Student: A proline sits in a loop at the centre of this site, right after a glycine. The target is a Trm112 family protein from Streptomyces, and the binder is an antibody Fv.

Target sequence: MNPDDPLLKILACPLDKGPLVLLLPEEPGPDAGTDAPAGTGGAADQALYNPRLRRRYPILDGIPQLLPSSGEQVTEDEHERLLERAAS

Starting design: VH: EVQLVQSGAEVKKPGASVKVSCKASGYTFTRYLMHWVRQAPGQGLEWIGYIFPLIGRTTYARKFQGRVTMTADTSTSTVYMELSSLRSEDTAVYYCARSDVSSPRGFDYWGQGTLVTVSS VL: DVQVTQSPSSLSASVGDRVTITCRSSQSYDPLLGNSYLSWYLHKPGKAPQLLIYEVSNRASGVPDRFSGSGSGTDFTLTISSLQPEDFATYYCQQDYNQIYTFGQGTKVEIK

The predicted pose of the binder on its target:
Amino acid sequence: MNPDDPLLKILACPLDKGPLVLLLPEEPGPDAGTDAPAGTGGAADQALYNPRLRRRYPILDGIPQLLPSSGEQVTEDEHERLLERAAS
Amino acid sequence: EVQLVQSGAEVKKPGASVKVSCKASGYTFTRYLMHWVRQAPGQGLEWIGYIFPLIGRTTYARKFQGRVTMTADTSTSTVYMELSSLRSEDTAVYYCARSDVSSPRGFDYWGQGTLVTVSS
Amino acid sequence: DVQVTQSPSSLSASVGDRVTITCRSSQSYDPLLGNSYLSWYLHKPGKAPQLLIYEVSNRASGVPDRFSGSGSGTDFTLTISSLQPEDFATYYCQQDYNQIYTFGQGTKVEIK
Repeated sequence: MNPDDPLLKILACPLDKGPLVLLLPEEPGPDAGTDAPAGTGGAADQALYNPRLRRRYPILDGIPQLLPSSGEQVTEDEHERLLERAAS
Repeated sequence: EVQLVQSGAEVKKPGASVKVSCKASGYTFTRYLMHWVRQAPGQGLEWIGYIFPLIGRTTYARKFQGRVTMTADTSTSTVYMELSSLRSEDTAVYYCARSDVSSPRGFDYWGQGTLVTVSS
Repeated sequence: DVQVTQSPSSLSASVGDRVTITCRSSQSYDPLLGNSYLSWYLHKPGKAPQLLIYEVSNRASGVPDRFSGSGSGTDFTLTISSLQPEDFATYYCQQDYNQIYTFGQGTKVEIK
């Protein structure tokens, strides 16, 4: 999803109907050697974030996953980092 | 240190438009919604809408849909509210107010208010 | 849209009185849903409104202990335990429901 995509002005969180912020992919970390299951790079690393409820919704193959069950709860520490990842 | 400073009073004729500015300082502009609220003489507070400057998202009260436009300039930390097709009942003090985008903590800081008078 | 009604519309009181203002909303508040919030404001002529209470019962920064909020569902109360001279003002409740904000019509607290 492009950061300038006009859909960002109209997309709404399924829970509170509020605005969602596009999260860009994180830079690669030193964890490249872990055997943990992970999504593919690229589009799977993008997400839409509700900073009010601290919920993150994945973007898969360019398609936002905006069902309530698709949301992932975020810790307070991760919340601050996610706000820094959001476009300035 | 948080400040919201609004543009000065306006006098307009019916049918005109008015554009009020609200310049923010002392906080991270893109981390807050900016709301507009008005109070007509002898009336209560009335919410008009908000803008989220980070993404340009706006939400307007139904009563104002089609007559109000809110914009933001992140380079100057300024929000604008334009109200068109003015009528005498639009005479009011107009306030900007912020709310935290990550917490439902109400409108904690307000601008000083801008009197808009619509007279024939 | 959500409708918010305050009671009473006005009241007269003396310094030191306990004052209770009620707010009733057409939309039930449930904190587990995370889509609705209730706040209280104080407003004096010639000044900007001031936030008193957010999320039903939390005092905003710098708000004295004499102000308290309570309630659930559709019924909410602001209480001033001992009215002070600076508390003569108009009070507003506000409900946020699914990103639409509605103020009550206000309650004017006047000196007796």

How does the antibody meet that proline?

Tutor: All the structures and outcomes we discuss are computed predictions, and none is a measurement. H: and L: mark the antibody's heavy and light chains, each numbered sequentially, while residues without a prefix belong to the target. The proline is Pro19. In CDR-H2, H:Phe52 rests against it and Val21, and H:Arg57 lies against it and Lys9. CDR-H3 reaches Pro51, and the light chain meets Asp16, Lys17 and Gly18.

Student: The first round is L:Asp96Glu, in CDR-L3, where the aspartate has no lasting contact with the target. What happens?

Tutor: The ranking is essentially unchanged, so the starting design remains the running best. Glutamate finds no steady partner either, although L:Leu33 now meets Leu53. A longer side chain with the same charge seems to add nothing here.

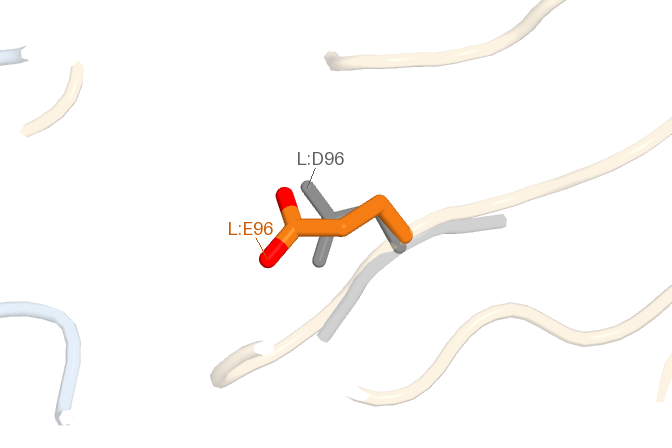
L:Asp96Glu is shown with the old side chain gray and the new one orange; target residues, blue in close-ups, are too distant to appear. These views use one predicted model apiece and draw its polar contacts as dashes; only those that persist from model to model count as bonds in the text.

Student: H:Val101 in CDR-H3 only grazes Pro51 and Arg52. What does H:Val101Leu do?

Tutor: Predicted affinity holds level, and valine stays. Leucine settles against Pro51, while H:Leu54 loses its contact with Val21, so the gain and loss may cancel.

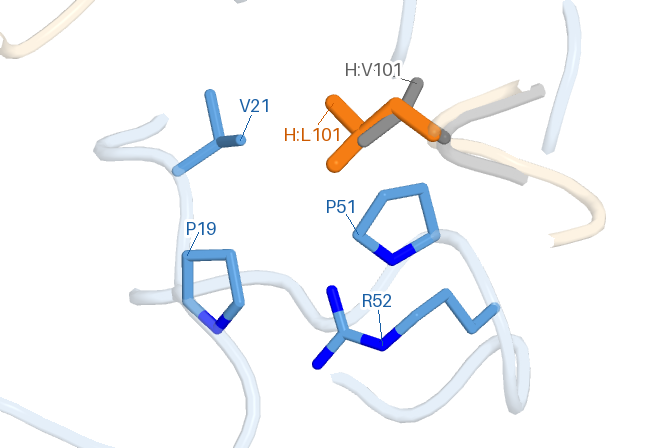
H:Val101Leu is shown with target Pro19, Val21, Pro51 and Arg52.

Student: How about H:Tyr50Phe? This CDR-H2 tyrosine just brushes Pro19.

Tutor: It ranks far lower and is dropped. The variant has no reliable placement on the target, so contacts cannot explain the result. Since only the hydroxyl is removed, that group may help organize the antibody's binding surface.

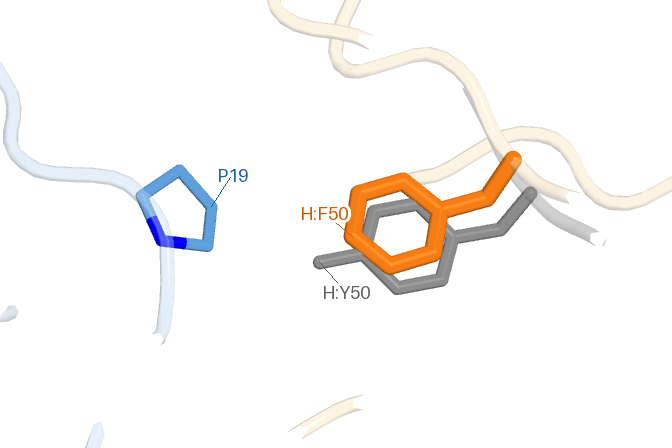
H:Tyr50Phe appears beside target Pro19.

Student: H:Tyr50Arg puts a charged hydrogen-bond donor at that same light contact with Pro19. How does it fare?

Tutor: The modelled interaction gets much weaker, and tyrosine is retained. Again the complex is too uncertain to read. Neither a bare ring nor a flexible donor substitutes, which suggests that the position needs ring and hydroxyl together.

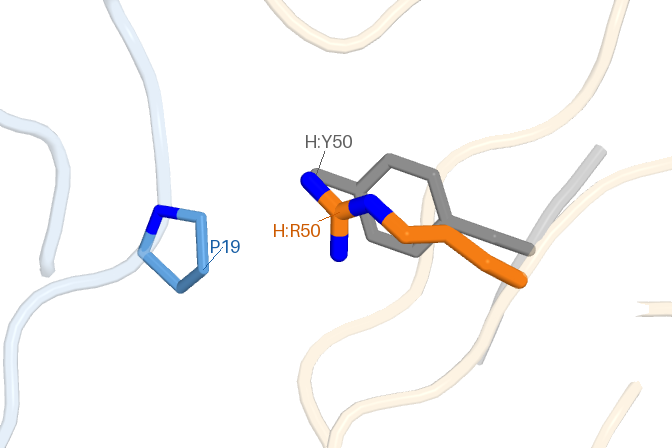
H:Tyr50Arg is drawn next to target Pro19.

Student: In CDR-L3, L:Gln99 lies against Gly18. What comes of L:Gln99Lys?

Tutor: Predicted affinity decreases sharply, so the mutation is discarded. No trustworthy arrangement of the complex emerges. One possibility is that a positive charge is unwelcome so near Lys17 and Arg52.

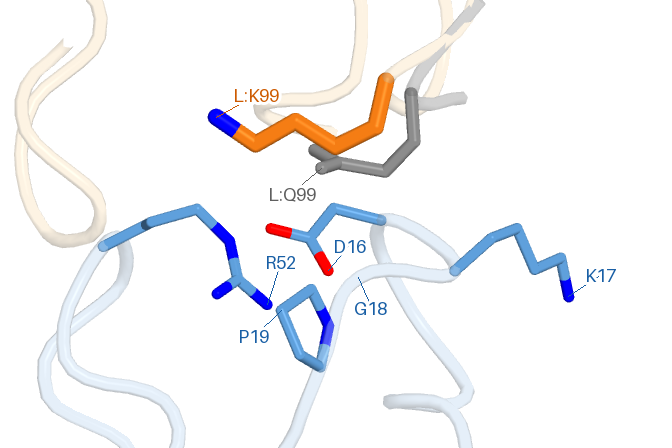
L:Gln99Lys is laid onto the earlier design's pose, with target Asp16 through Pro19 and Arg52.

Student: H:Arg31 in CDR-H1 leans on Leu83, in a target helix. What if it is trimmed by H:Arg31Ala?

Tutor: The design ranks about the same, and the running best keeps arginine. Alanine makes no persistent contact, so touching Leu83 probably contributes little.

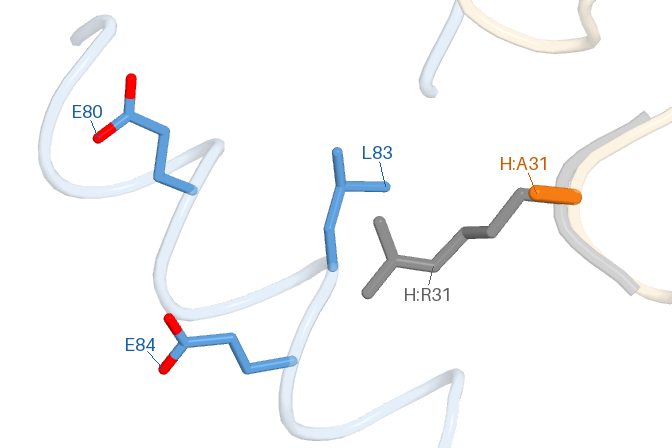
H:Arg31Ala is shown with target Glu80, Leu83 and Glu84.

Student: Next is H:Ile55Asn in CDR-H2. The isoleucine sits loosely by Leu8, Lys9, Pro19 and Leu20.

Tutor: This ranks higher and becomes the running best. Asparagine fits against Leu8 and forms a hydrogen bond to the backbone of Leu20, while H:Arg57 gains one to the backbone of Ile10. Loops often leave backbone groups available, and an amide can pair with them as a hydrocarbon cannot, which likely explains the gain.

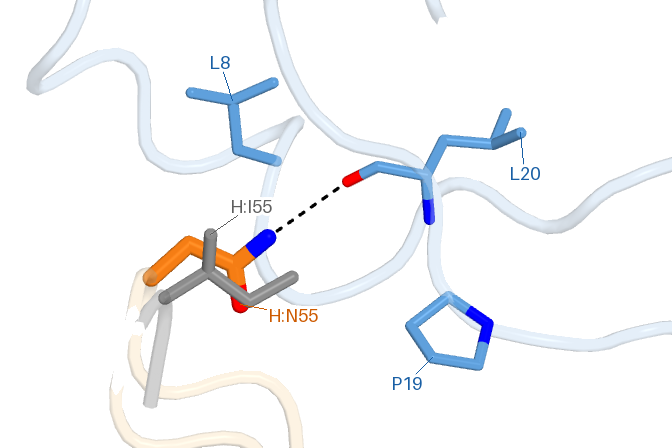
H:Ile55Asn appears among target Leu8, Pro19 and Leu20.

Student: With that asparagine in place, what does H:Thr30Ile do? The CDR-H1 threonine skims Ala87.

Tutor: The modelled interaction is about as strong as before, and the mutation is not kept. Isoleucine makes only glancing contact with Ala86 and Ala87, apparently too little to bury its hydrophobic surface.

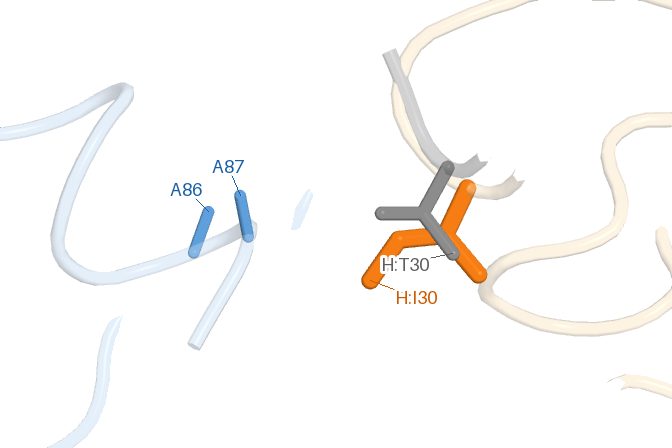
H:Thr30Ile is drawn near target Ala86 and Ala87.

Student: And H:Arg31Tyr, replacing the neighbouring arginine that rests on Leu83?

Tutor: It ranks lower, so arginine stays. Tyrosine gives up Leu83 and merely brushes Ala86. Alanine loses Leu83 without penalty, so the likelier trouble is accommodating a bulky, rigid ring beside the helix.

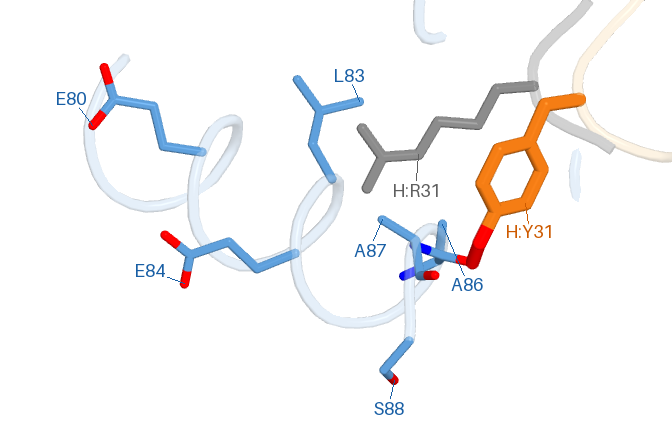
H:Arg31Tyr is shown with target Glu80, Leu83, Glu84 and Ala86 through Ser88.

Student: H:Val101Gly removes a side chain that, in the running best, lightly touches Pro19, Pro51 and Arg52. What follows?

Tutor: A large decrease in predicted affinity, and valine is kept. Glycine still grazes Pro51 and Arg52, so the contacts hardly account for it. Given that leucine is tolerated, an aliphatic side chain may support the shape of CDR-H3, whereas glycine leaves it too flexible.

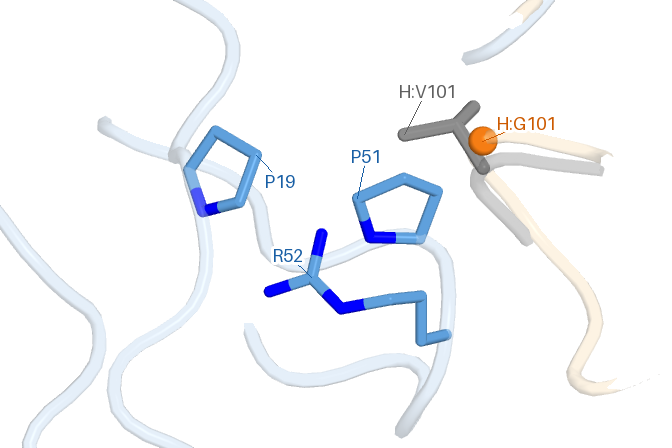
H:Val101Gly appears with target Pro19, Pro51 and Arg52.

Student: What about H:Phe52His, exchanging the ring that lies on Pro19 and Val21 for another?

Tutor: The variant ranks far lower and is set aside. It cannot be placed on the target with confidence. Proline and valine offer a nonpolar patch, which presumably suits a phenyl ring better than the smaller, more polar imidazole.

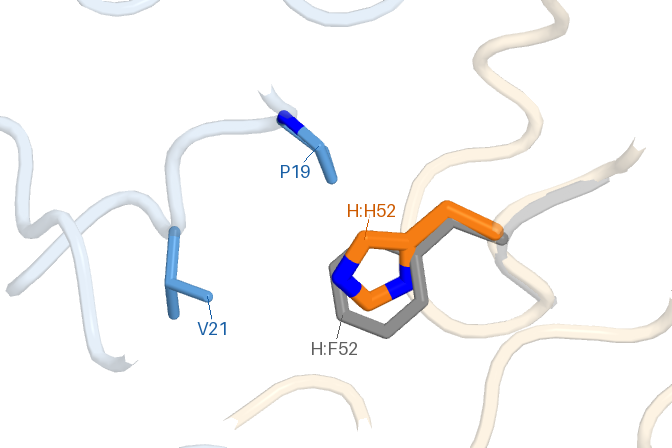
H:Phe52His is overlaid on the earlier design's pose, beside target Pro19 and Val21.

Student: H:Arg57 lies along Lys9 and Pro19 and hydrogen-bonds to the backbones of Ile10, Leu11 and Lys17. How does H:Arg57Val turn out?

Tutor: The modelled interaction becomes far weaker, and valine is rejected. It still touches Lys9 and Pro19, but the hydrogen bonds are gone and nothing replaces them. A short, branched side chain may simply fill too little of the space along this loop.

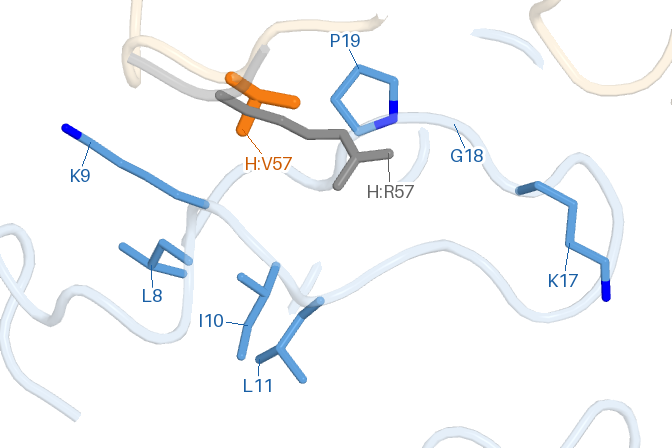
H:Arg57Val is shown with target Leu8 through Leu11 and Lys17 through Pro19.

Student: And H:Arg57Lys, starting from that same arginine with the same partners?

Tutor: Predicted affinity increases, and lysine joins H:Asn55 in the running best. It keeps Lys9 and Pro19 and adds Ala12, with none of arginine's backbone hydrogen bonds. Those bonds therefore look dispensable. What valine lacks is more probably reach, which lysine's long, flexible chain supplies.

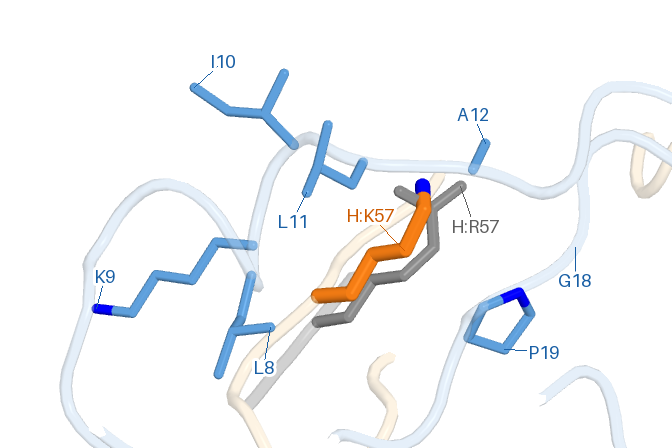
H:Arg57Lys is drawn with target Leu8 through Ala12, Gly18 and Pro19.

Student: L:Gln99 now rests against both Lys17 and Gly18. What does L:Gln99Tyr bring?

Tutor: The modelled interaction gets stronger, making this the running best. Tyrosine spreads over Asp16, Gly18, Pro19 and Arg52, and hydrogen-bonds to that arginine. Around it, L:Tyr37 meets Arg52, L:Asp96 forms a salt bridge with Arg52, and the backbone of H:Ser102 hydrogen-bonds to Arg54. Unlike lysine, a neutral ring with a polar tip can plausibly cover the glycine and proline while holding Arg52 where other residues can reach it.

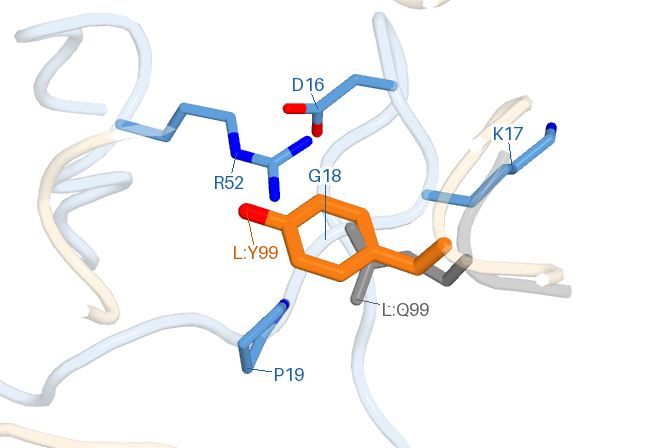
L:Gln99Tyr appears with target Asp16 through Pro19 and Arg52.

Student: H:Lys57 contacts Lys9, Ala12 and Pro19. What is the effect of H:Lys57Phe?

Tutor: The ranking hardly moves, so lysine remains. Phenylalanine keeps those contacts and adds Ile10, Leu11 and Gly18, while L:Tyr101 gains a hydrogen bond to Arg52. A broader footprint need not rank higher. The tie suggests that size and reach matter more here than positive charge.

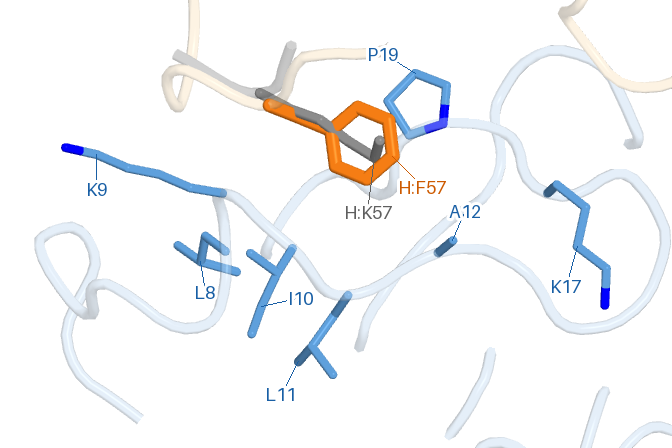
H:Lys57Phe is shown with target Leu8 through Ala12, Lys17 and Pro19.

Student: Which design comes out best overall?

Tutor: The one carrying H:Ile55Asn + H:Arg57Lys + L:Gln99Tyr. It ranks far higher than the start, and its interface is predicted with confidence.

Final design: VH: EVQLVQSGAEVKKPGASVKVSCKASGYTFTRYLMHWVRQAPGQGLEWIGYIFPLNGKTTYARKFQGRVTMTADTSTSTVYMELSSLRSEDTAVYYCARSDVSSPRGFDYWGQGTLVTVSS VL: DVQVTQSPSSLSASVGDRVTITCRSSQSYDPLLGNSYLSWYLHKPGKAPQLLIYEVSNRASGVPDRFSGSGSGTDFTLTISSLQPEDFATYYCQQDYNYIYTFGQGTKVEIK

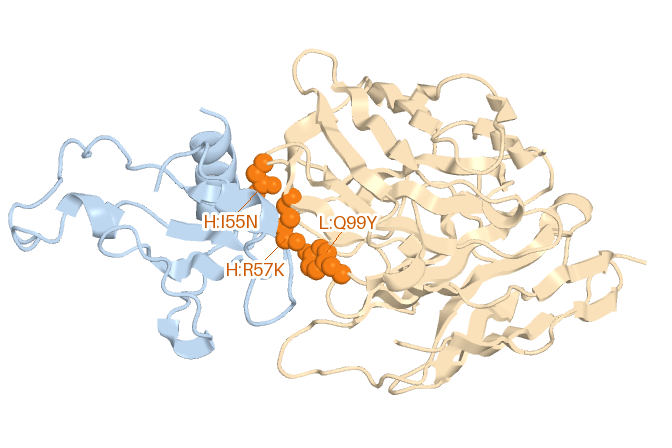
The whole final complex shows the target in pale blue and the binder in pale orange, with side chains that differ from the start as orange spheres.

Student: So what does this target want from a binder?

Tutor: The predictions favor surrounding Pro19 from both chains. On the heavy side, that means a nonpolar aromatic ring at H:52 over Pro19 and Val21, a small amide at H:55 for the Leu20 backbone, and a long or large side chain at H:57 that reaches Ala12, with lysine and phenylalanine about equal. On the light side, they favor tyrosine at L:99, linking the proline's loop to Arg52, with L:Tyr37 and L:Asp96 alongside. Glutamate at L:96 is tried only before that salt bridge appears, so its effect there is unknown.

They also favor keeping tyrosine at H:50 and an aliphatic residue at H:101, although both start with only faint contacts. The CDR-H1 mutations offer no gain, and tyrosine at H:31 lowers the rank. The choices to avoid above all, going by predicted affinity, are phenylalanine or arginine at H:50, histidine at H:52, valine at H:57, glycine at H:101 and lysine at L:99.